# Mutating a nanobody against a Paenibacillus bacteriocin

An aspartate stood out on one strand of this site, a negative charge keeping company with an isoleucine and a tyrosine. It belonged to the target, a bacteriocin from Paenibacillus mucilaginosus, possibly represented by just one domain. All structures and binding outcomes here came from computation, and none was measured.

Target: MVQAKAEQLQLVFGTQGDDMITAAAKERVFAGAGSDLVQVLEGSDGADLHGGTGEDTLRAYTDYRTLSDGNLFIGGTGGDRYEIEVIGDIYGGGHTIREQGSAGETDTLRFFGGASPGDMRVIRDGHSLYMHQGEYGVTVNIEHFFDNAGYRIERFEFEDGTVWTDKEVEQMALAMAGSTGAGGSGQAQAALEDFPSILLASSPMIP

Starting nanobody: DVQLQASGGGSVQAGGSLRLSCVASQNLDIFFEMGWYRQVPGSQRERVALIAKDRTSYAGSVEGRFTISRDNAKNSIYLQMNNLKPEDSAVYYCRARYYKEYWGQGTQVTVSS

In silico complex, binder last:
């Protein structure tokens, strides 16, 4: 974690009410209670965003000018929204979502800026879910998505109105495993061979 | 799995030059980006230079002195380091990124004043 190396971390605190906070690069934001909007604009990198309690929105825009390492998003408790700009095949960093909620909360990941559900790839690697668009899009790592309900994103939204559930995303990850296994088509196999192999050993078959 | 092998480190006087190499076990086109990071013991790794297919990015402290490049035929990226300063002394690490990160072993650069 880049921000952890500085003796004087740039900390930003919200209030107990609803806040709107714009984080700079390498800032750690604690938005507090309330329904907060915390965002990272273009040119920001390595921010660490904590929503806290309440229903929060954590948002990142794509950096067109420089390559970046992405940001860490921690929604906290409450039904939270993560909003990630994905612009065609332009690479804008790899963001990490680390859920800390409990089962029964609905957390949402929304892709905006031109993201297409048809071009979104879904990869299971161990216990985490990775998503990216096309060959060069922004990547999102949802840590421990497959471990338990408390780490899941339950709802995935696209600008065209398409909504995927966590169960559908899980099926998409299983379908990729099937296409690389005994019944995979040459087209599906060729697409996977342009990328490192998906780790599927911990994903059981669905009856 | 992806393997990265970094080499080309060594000792040099201030004002000198070195060229680092990183060879990947995979075609470079599968990576969204590759780059060089450096670390002094007791500190965090810092980003030095990144390269994607058509873009590069540099840390301010090395801009104008260091140049990152790639050679797809050799599955390699390079870091040309000119006008080296003692504060450039570090272990340099190669990184490649697809959906996750892959790191090479470090190569030591020592710049004496």
């Amino acid at each position: 974690m880049v921000q952890a190396k500085a003796e004087q971390l740039q900390l930003v605190f919200g209030t107990q009410g609803d806040d709107m906070i714009t984080a700079a690069a390498k800032e750690r934001v604690f938005a507090g209670a309330g329904s907060d909007l915390v965002q990272v604009l273009e040119g920001s990198d390595g921010a660490d965003l904590h929503g806290g309690t309440g229903e929060d929105t954590l948002r990142a825009y794509t950096d067109y000018r420089t390559l970046s390492d992405g940001n860490l998003f921690i929604g906290g408790t409450g039904g939270d929204r993560y909003e990630i700009e994905v612009i065609g095949d332009i690479y804008g960093g790899g963001h990490t979502i680390r859920e800390q909620g409990s089962a029964g909360e609905t957390d949402t990941l929304r892709f905006f800026g031109g993201a297409s559900p048809g071009d979104m790839r879904v990869i299971r690697d161990g216990h985490s879910l990775y998503m990216h668009q096309g060959e060069y899009g922004v990547t999102v790592n949802i840590e421990h998505f497959f471990d338990n309900a408390g780490y899941r994103i339950e709802r995935f939204e696209f600008e065209d109105g398409t909504v995927w559930t966590d169960k559908e995303v899980e099926q998409m990850a299983l379908a990729m495993a099937g296409s690389t296994g005994a019944g995979g088509s040459g087209q599906a196999q060729a697409a996977l061979e342009d990328f490192p192999s998906i780790l599927l050993a911990s994903s059981p078959m669905i009856p | 799995d992806v393997q990265l092998q970094a080499s080309g480190g060594g000792s040099v006087q201030a004002g000198g030059s070195l060229r680092l190499s990183c060879v990947a076990s995979q075609n470079l086109d599968i990576f969204f980006e590759m780059g060089w990071y450096r670390q002094v013991p007791g500190s965090q790794r810092e980003r030095v230079a990144l390269i994607a297919k058509d873009r590069t990015s540099y840390a301010g402290s090395v801009e104008g002195r260091f140049t990152i490049s790639r050679d797809n035929a050799k599955n390699s990226i390079y870091l040309q380091m000119n006008n080296l300063k003692p504060e450039d002394s570090a272990v340099y690490y190669c990184r490649a990124r697809y959906y996750k990160e892959y790191w090479g072993q470090g190569t030591q650069v020592t710049v004496s004043s």

Numbering runs sequentially along each chain and follows no antibody scheme.

At the start, the binder's CDR3 met that aspartate, target D125, through Y99 and K100, while R97 hydrogen-bonded to target T139. In CDR1, F32 lay against target Y91, H132 and Y136. CDR2 covered target L67, and framework residues Y37 and R47 engaged target D69. Each step mutated the running best, initially this design, and was compared with it.

## Step 1: R55→L and Y98→E

R55→L with Y98→E was predicted to diminish binding sharply. R55 in CDR2 had hydrogen-bonded to the backbone of target Y64 and Y91, which a leucine side chain cannot do. Y98 in CDR3 had rested against target F195 and P196. The variant could not be placed reliably, leaving the cause open.

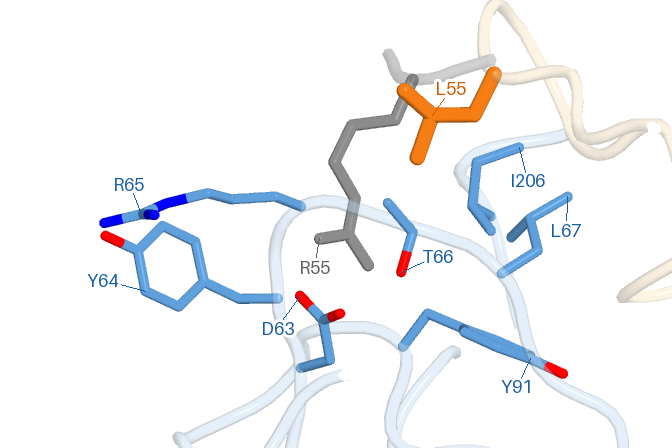
R55→L near target Y64, R65 and Y91, with the old side chain gray, the new one orange and target residues blue. Each close-up shows one of several predicted models, with close polar atoms joined by dashes; the description keeps to bonds found in a majority of the models.

## Step 2: E33→V and Y99→F

E33→V and Y99→F together scored below the starting design. E33 in CDR1 had only grazed target L67 and S68, whereas Y99 had lain across target I123, D125 and Y130 and hydrogen-bonded to D125. Phenylalanine lacks the hydroxyl for that bond, a possible explanation, though no dependable pose emerged.

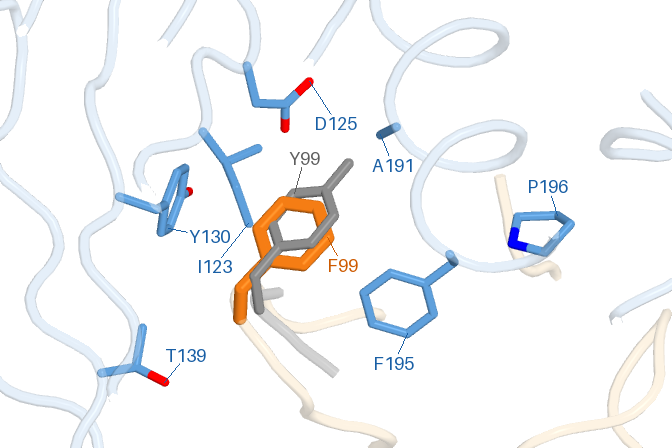
Y99→F with target I123, D125 and Y130.

## Step 3: I30→S and Y98→S

For I30→S with Y98→S, the predicted effect was about neutral, and neither was kept. Both residues had touched target F195, I30 in CDR1 only lightly. In an altered pose, S30 had no lasting contact and S98 merely brushed target T139. The F195 contact therefore seemed dispensable.

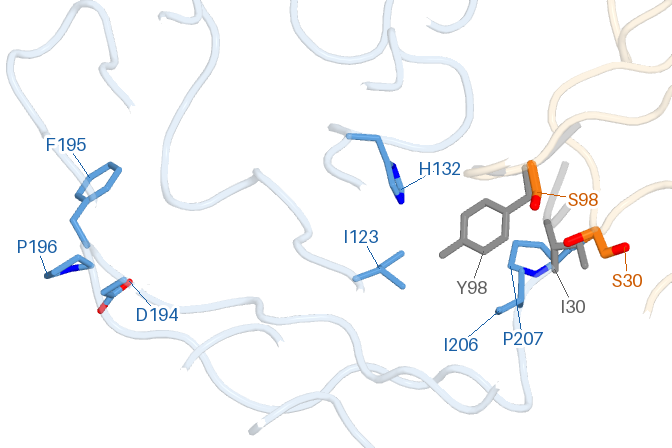
Y98→S and I30→S near target F195 and P196.

## Step 4: L50→K and K53→R

The CDR2 mutations L50→K and K53→R outperformed the starting design in silico and gave the new running best. L50 had simply leaned on target L67. Lysine preserved that contact while adding hydrogen bonds to the L67 and S68 backbone and a salt bridge to target D69.

R53 gave up K53's hydrogen bond and packing with target Y136, only skimming E135. Elsewhere, binder F32 and R97 gained contacts with target G137. Lysine at 50, with its greasy stem and charged tip, looked the likelier contributor, but was not tested alone.

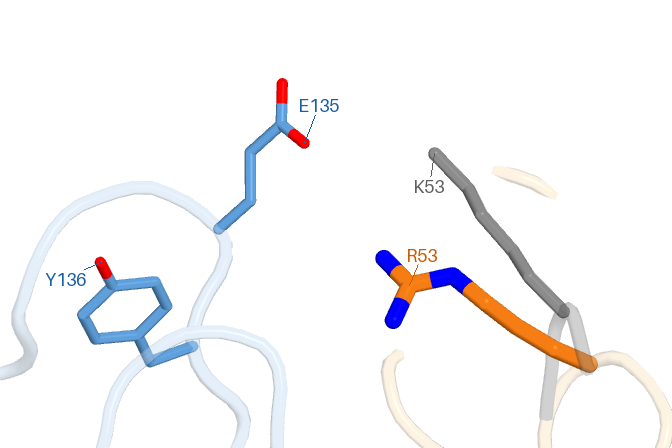
K53→R beside target E135 and Y136.

## Step 5: F32→H and Y99→N

With F32→H and Y99→N, the nanobody was far less likely to bind, by the model. F32 had nestled against target H132, E135, Y136, G137 and T139, and Y99 had covered the D125 patch. Smaller, more polar side chains plausibly filled these surfaces poorly, although the pose was too uncertain to tell.

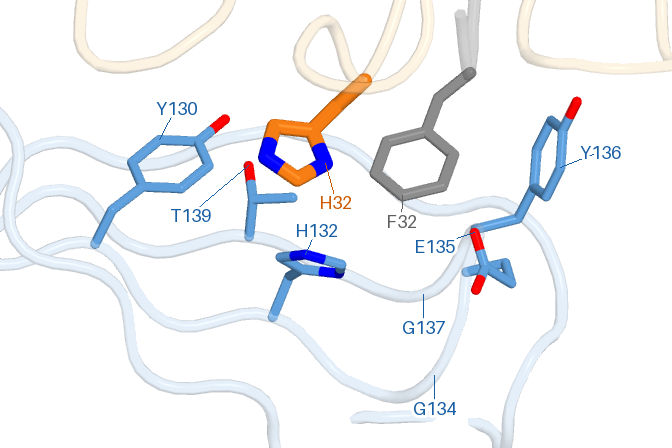
F32→H among target H132, E135, Y136 and T139.

## Step 6: R55→K and Y102→P

R55→K plus Y102→P scored far below the running best. R55 had bonded to the target Y64 backbone and rested on Y91, while Y102 in CDR3 had no persistent contact. No reliable complex was found. Lysine keeps the charge but lacks arginine's flat, multidentate head, and proline may separately have distorted the loop.

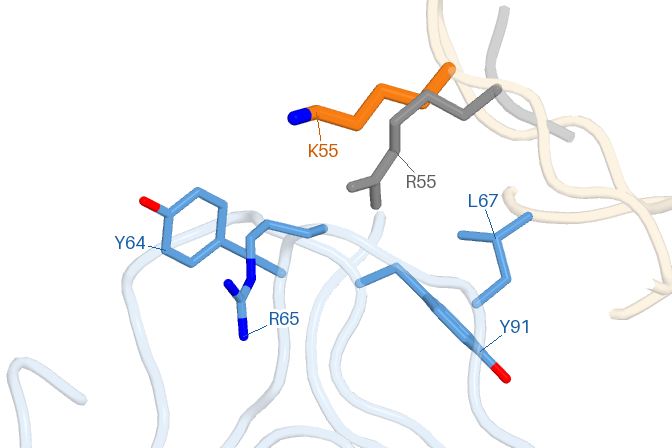
R55→K near target Y64, L67 and Y91.

## Step 7: I30→R and F32→Y

I30→R with F32→Y underperformed in silico. Previously peripheral, position 30 now formed a salt bridge with target E135, but Y32 held none of phenylalanine's contacts. As the binder moved, R53 and R55 gained packing, while R97 lost its bonds to the target G92 and G137 backbone. The new contacts apparently did not repay those losses.

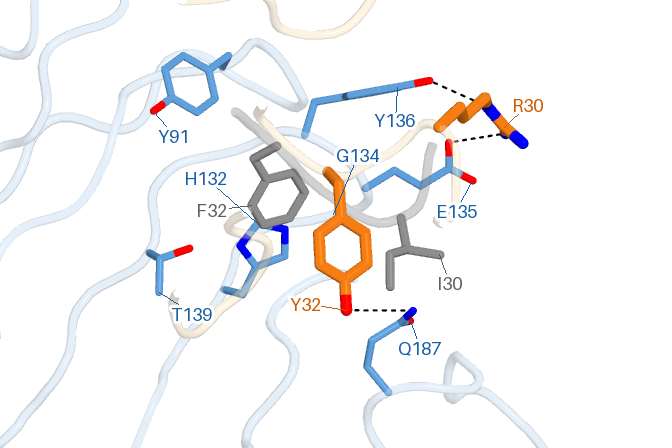
F32→Y and I30→R near target H132, E135 and Y136.

## Step 8: Y98→R and Y99→L

The predicted effect of Y98→R and Y99→L was strongly negative. Y98 had by now settled against target H132, and arginine found no stable partner. L99 still touched target I123 and Y130 and reached F195, but could not hydrogen-bond to D125. The binder also repositioned, costing F32 and R97 some contacts.

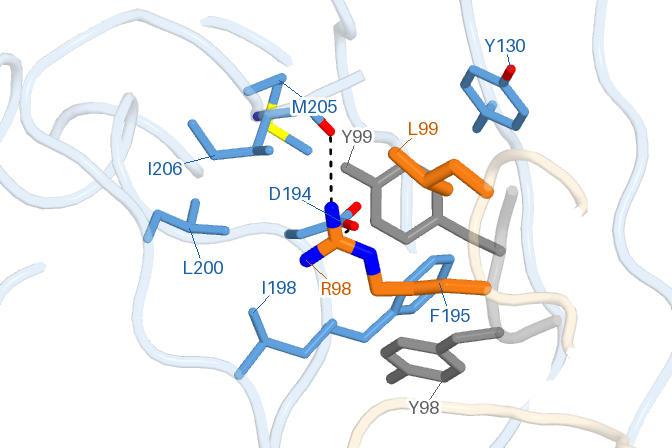
Y99→L and Y98→R with target Y130, D194 and F195.

## Step 9: T56→I and R97→L

T56→I and R97→L were predicted to diminish binding greatly. T56 in CDR2 had hardly met target L67. R97 had lain along target G93, hydrogen-bonding to T139 and the backbone of G92 and G137. Glycines leave backbone accessible to arginine's donors, which leucine lacks. That loss was the likelier cause, though the variant's placement was unresolved.

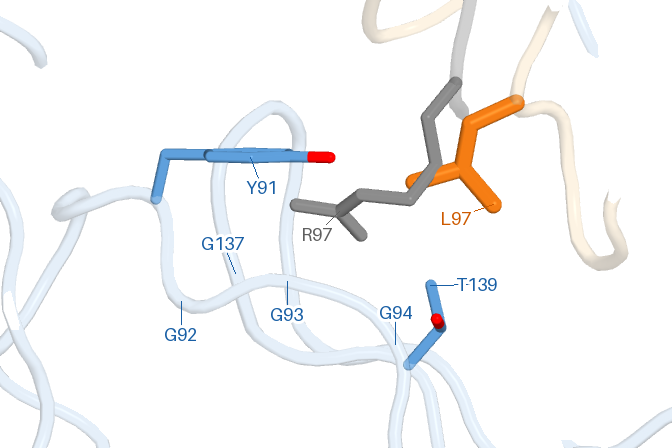
R97→L beside target G92, G93, G137 and T139.

## Step 10: K50→Y and K100→V

K50→Y combined with K100→V scored well below the running best. K50 had formed a salt bridge with target D69, and K100 another with target D125 while resting on Y130. Neutral replacements could sustain neither bridge, which may explain why no convincing pose appeared.

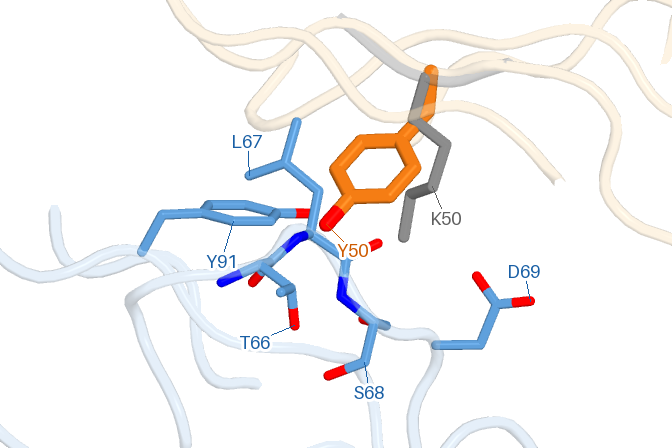
K50→Y, laid onto the earlier design's pose, near target L67, S68 and D69.

## Step 11: T56→Y and Y99→F

T56→Y with Y99→F underperformed badly in silico. Position 56 still only grazed target L67. F99 kept target I123 and Y130 and added H132 and V138, but lost D125. The pose changed, and F32 and R97 shed contacts. Nonpolar packing seemed a poor substitute for tyrosine's hydrogen bond.

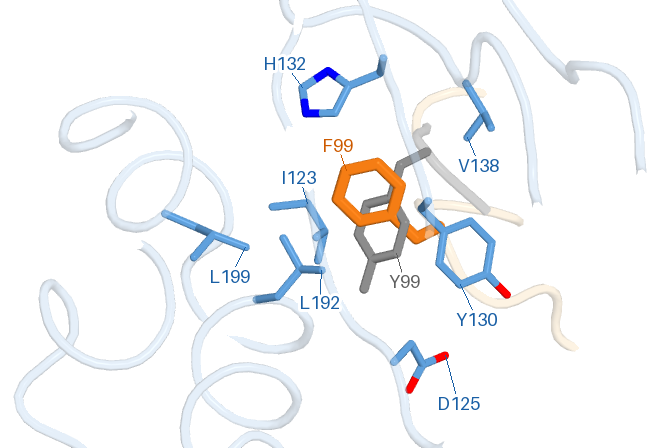
Y99→F with target I123, D125, Y130 and H132.

## Step 12: K50→L and Y99→F

By the model, K50→L and Y99→F made the nanobody much less likely to bind. Restoring leucine removed the charge facing target D69, while phenylalanine removed the hydroxyl facing target D125. Either could have contributed, and the complex could not be modelled with confidence.

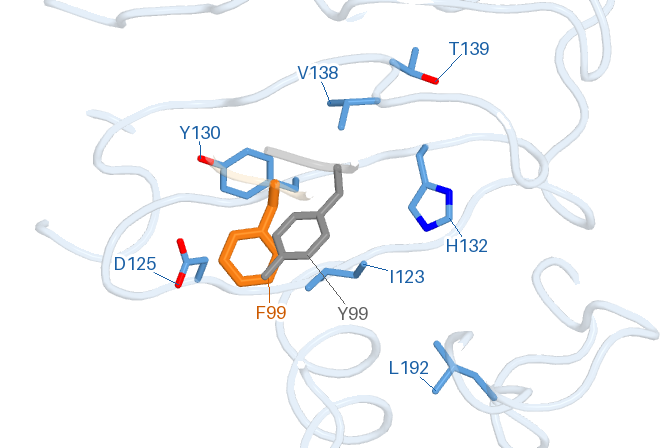
Y99→F near target D125, Y130 and V138.

## Step 13: A52→D and K100→R

For A52→D with K100→R, the predicted effect was large and negative. A52 in CDR2 had fitted against target L67 and Y91, and aspartate retained only L67. R100 preserved the D125 salt bridge and Y130 contact. The binder shifted, with R53 gaining target Y136 but F32 and R97 losing contacts. A carboxylate against leucine seemed the more probable culprit.

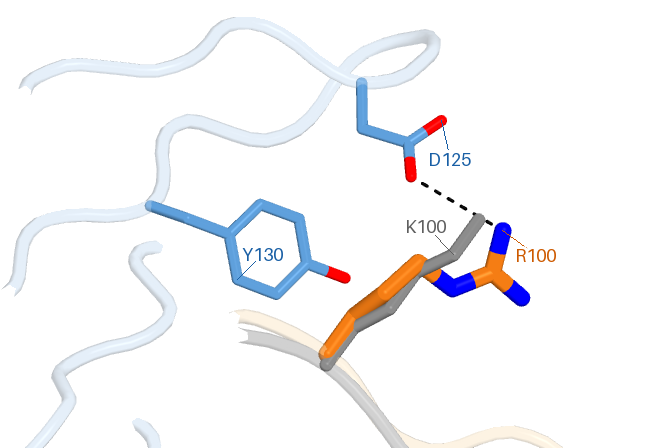
K100→R beside target D125 and Y130.

## Step 14: E33→T and R97→L

E33→T and R97→L scored far below the running best, with no trustworthy pose. E33 had sat close to the like charge of target D69, so threonine might have eased repulsion. Any such relief was presumably outweighed by losing R97's hydrogen bonds.

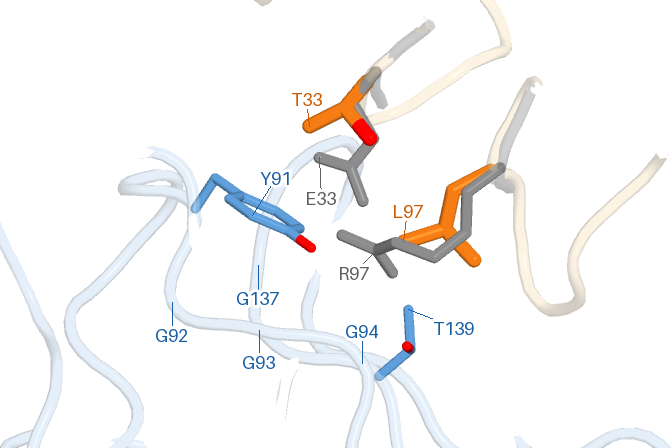
R97→L and E33→T near target Y91, G92, G137 and T139.

## Step 15: R97→G and Y98→K

R97→G plus Y98→K was predicted to diminish binding severely. Glycine removed the side chain that had bonded to target G92, G137 and T139, and lysine replaced the ring against target H132. The pose was indeterminate, but a neighboring positive charge apparently could not stand in for R97.

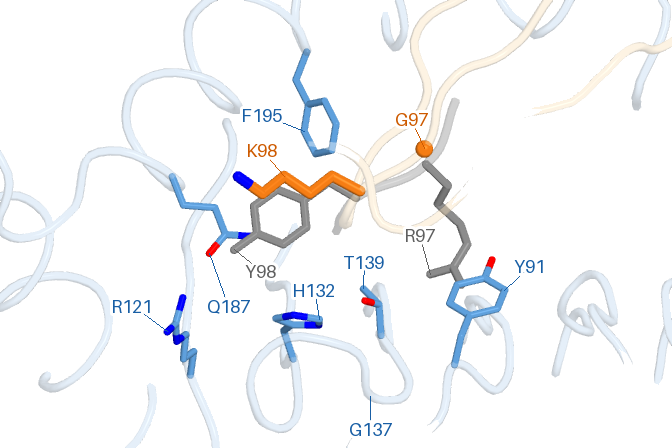
Y98→K and R97→G near target H132, G137 and T139.

## Step 16: E33→D and R95→K

E33→D with R95→K was predicted to boost binding, and this design became the running best. E33 had been close to target D69, whereas the shorter D33 lay against target Y91 and hydrogen-bonded to it. In CDR3, R95 had scarcely reached D69, but K95 formed a salt bridge with it.

Binder K50 also gained a hydrogen bond to Y91, and A52 and R53 settled against target Y136. Both mutations preserved charge, so better geometry probably explained the gain, though their shares were not separated.

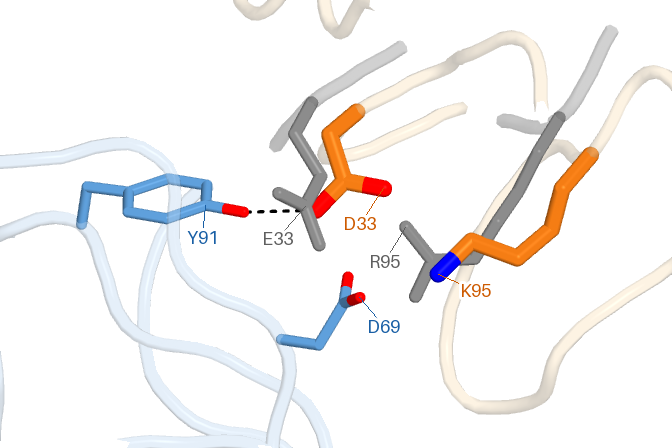
E33→D and R95→K with target D69 and Y91.

## Step 17: Y99→R and K100→Y

Y99→R and K100→Y underperformed by a wide margin in silico. R99 kept tyrosine's packing partners and formed salt bridges with target D125 and D194. Y100 hydrogen-bonded to D125 but lacked lysine's salt bridge and Y130 contact. These local changes did not clearly explain the drop. The binder also moved, and F32 lost target E135 and Y136.

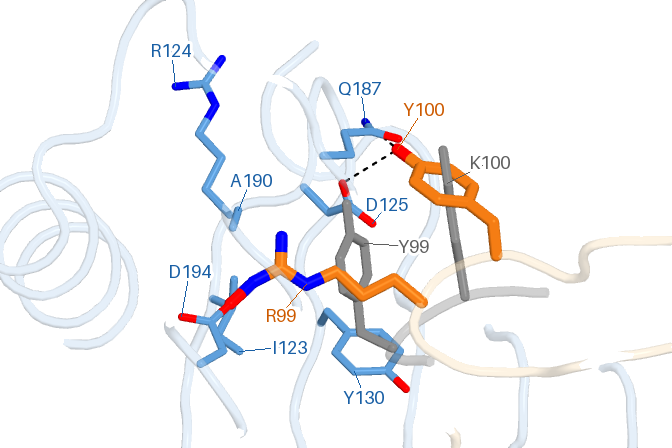
Y99→R and K100→Y with target I123, D125, Y130 and D194.

## Step 18: R55→I and R97→Q

R55→I with R97→Q left the nanobody far less likely to bind, by the model. I55 touched target Y64 and L67 but lost arginine's bonds to the Y64 and R65 backbone. Q97 held none of R97's contacts. In the displaced pose, binder F32, V40 and A52 also lost packing. Both positions may have needed arginine's reach and donors.

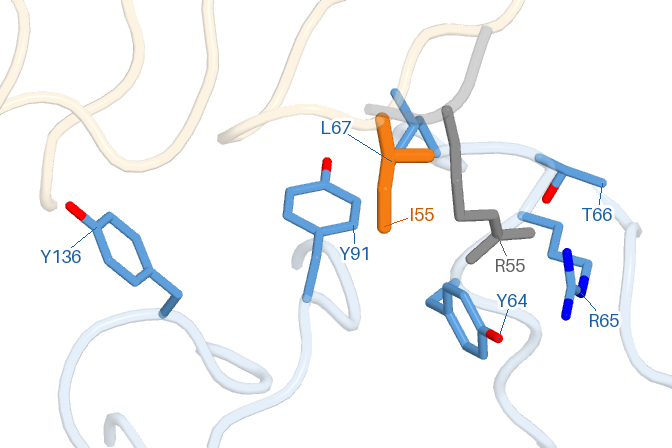
R55→I near target Y64, R65 and L67.

## What this target wants from a binder

The best design came from step 16 and carried E33→D, L50→K, K53→R and R95→K. It scored far above the start, with moderate confidence in its predicted interface.

Final nanobody: DVQLQASGGGSVQAGGSLRLSCVASQNLDIFFDMGWYRQVPGSQRERVAKIARDRTSYAGSVEGRFTISRDNAKNSIYLQMNNLKPEDSAVYYCKARYYKEYWGQGTQVTVSS

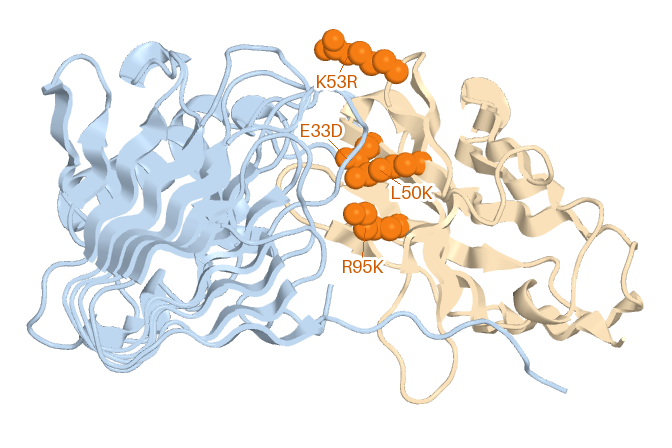
The final complex, with the target pale blue, the binder pale orange and side chains that differ from the start as orange spheres.

Because mutations came in pairs, individual preferences remain inferences. The predictions favored surrounding target D69 with positive charges from binder R47, K50 and K95, alongside a hydrogen bond from Y37. They favored a short aspartate at 33 facing target Y91, and a small nonpolar residue at 52 against target L67.

They also favored arginines at binder positions 55 and 97 to reach exposed target backbone, phenylalanine at 32 against target H132 and Y136, and tyrosine at 99 followed by lysine at 100 for the I123, D125 and Y130 patch. Positions 30 and 98 tolerated serine.

The predictions argued against trading these hydrogen bonds and salt bridges for hydrophobic bulk, making position 32 more polar, putting an acid at 52, or adding contacts at the cost of dislodging F32 and R97.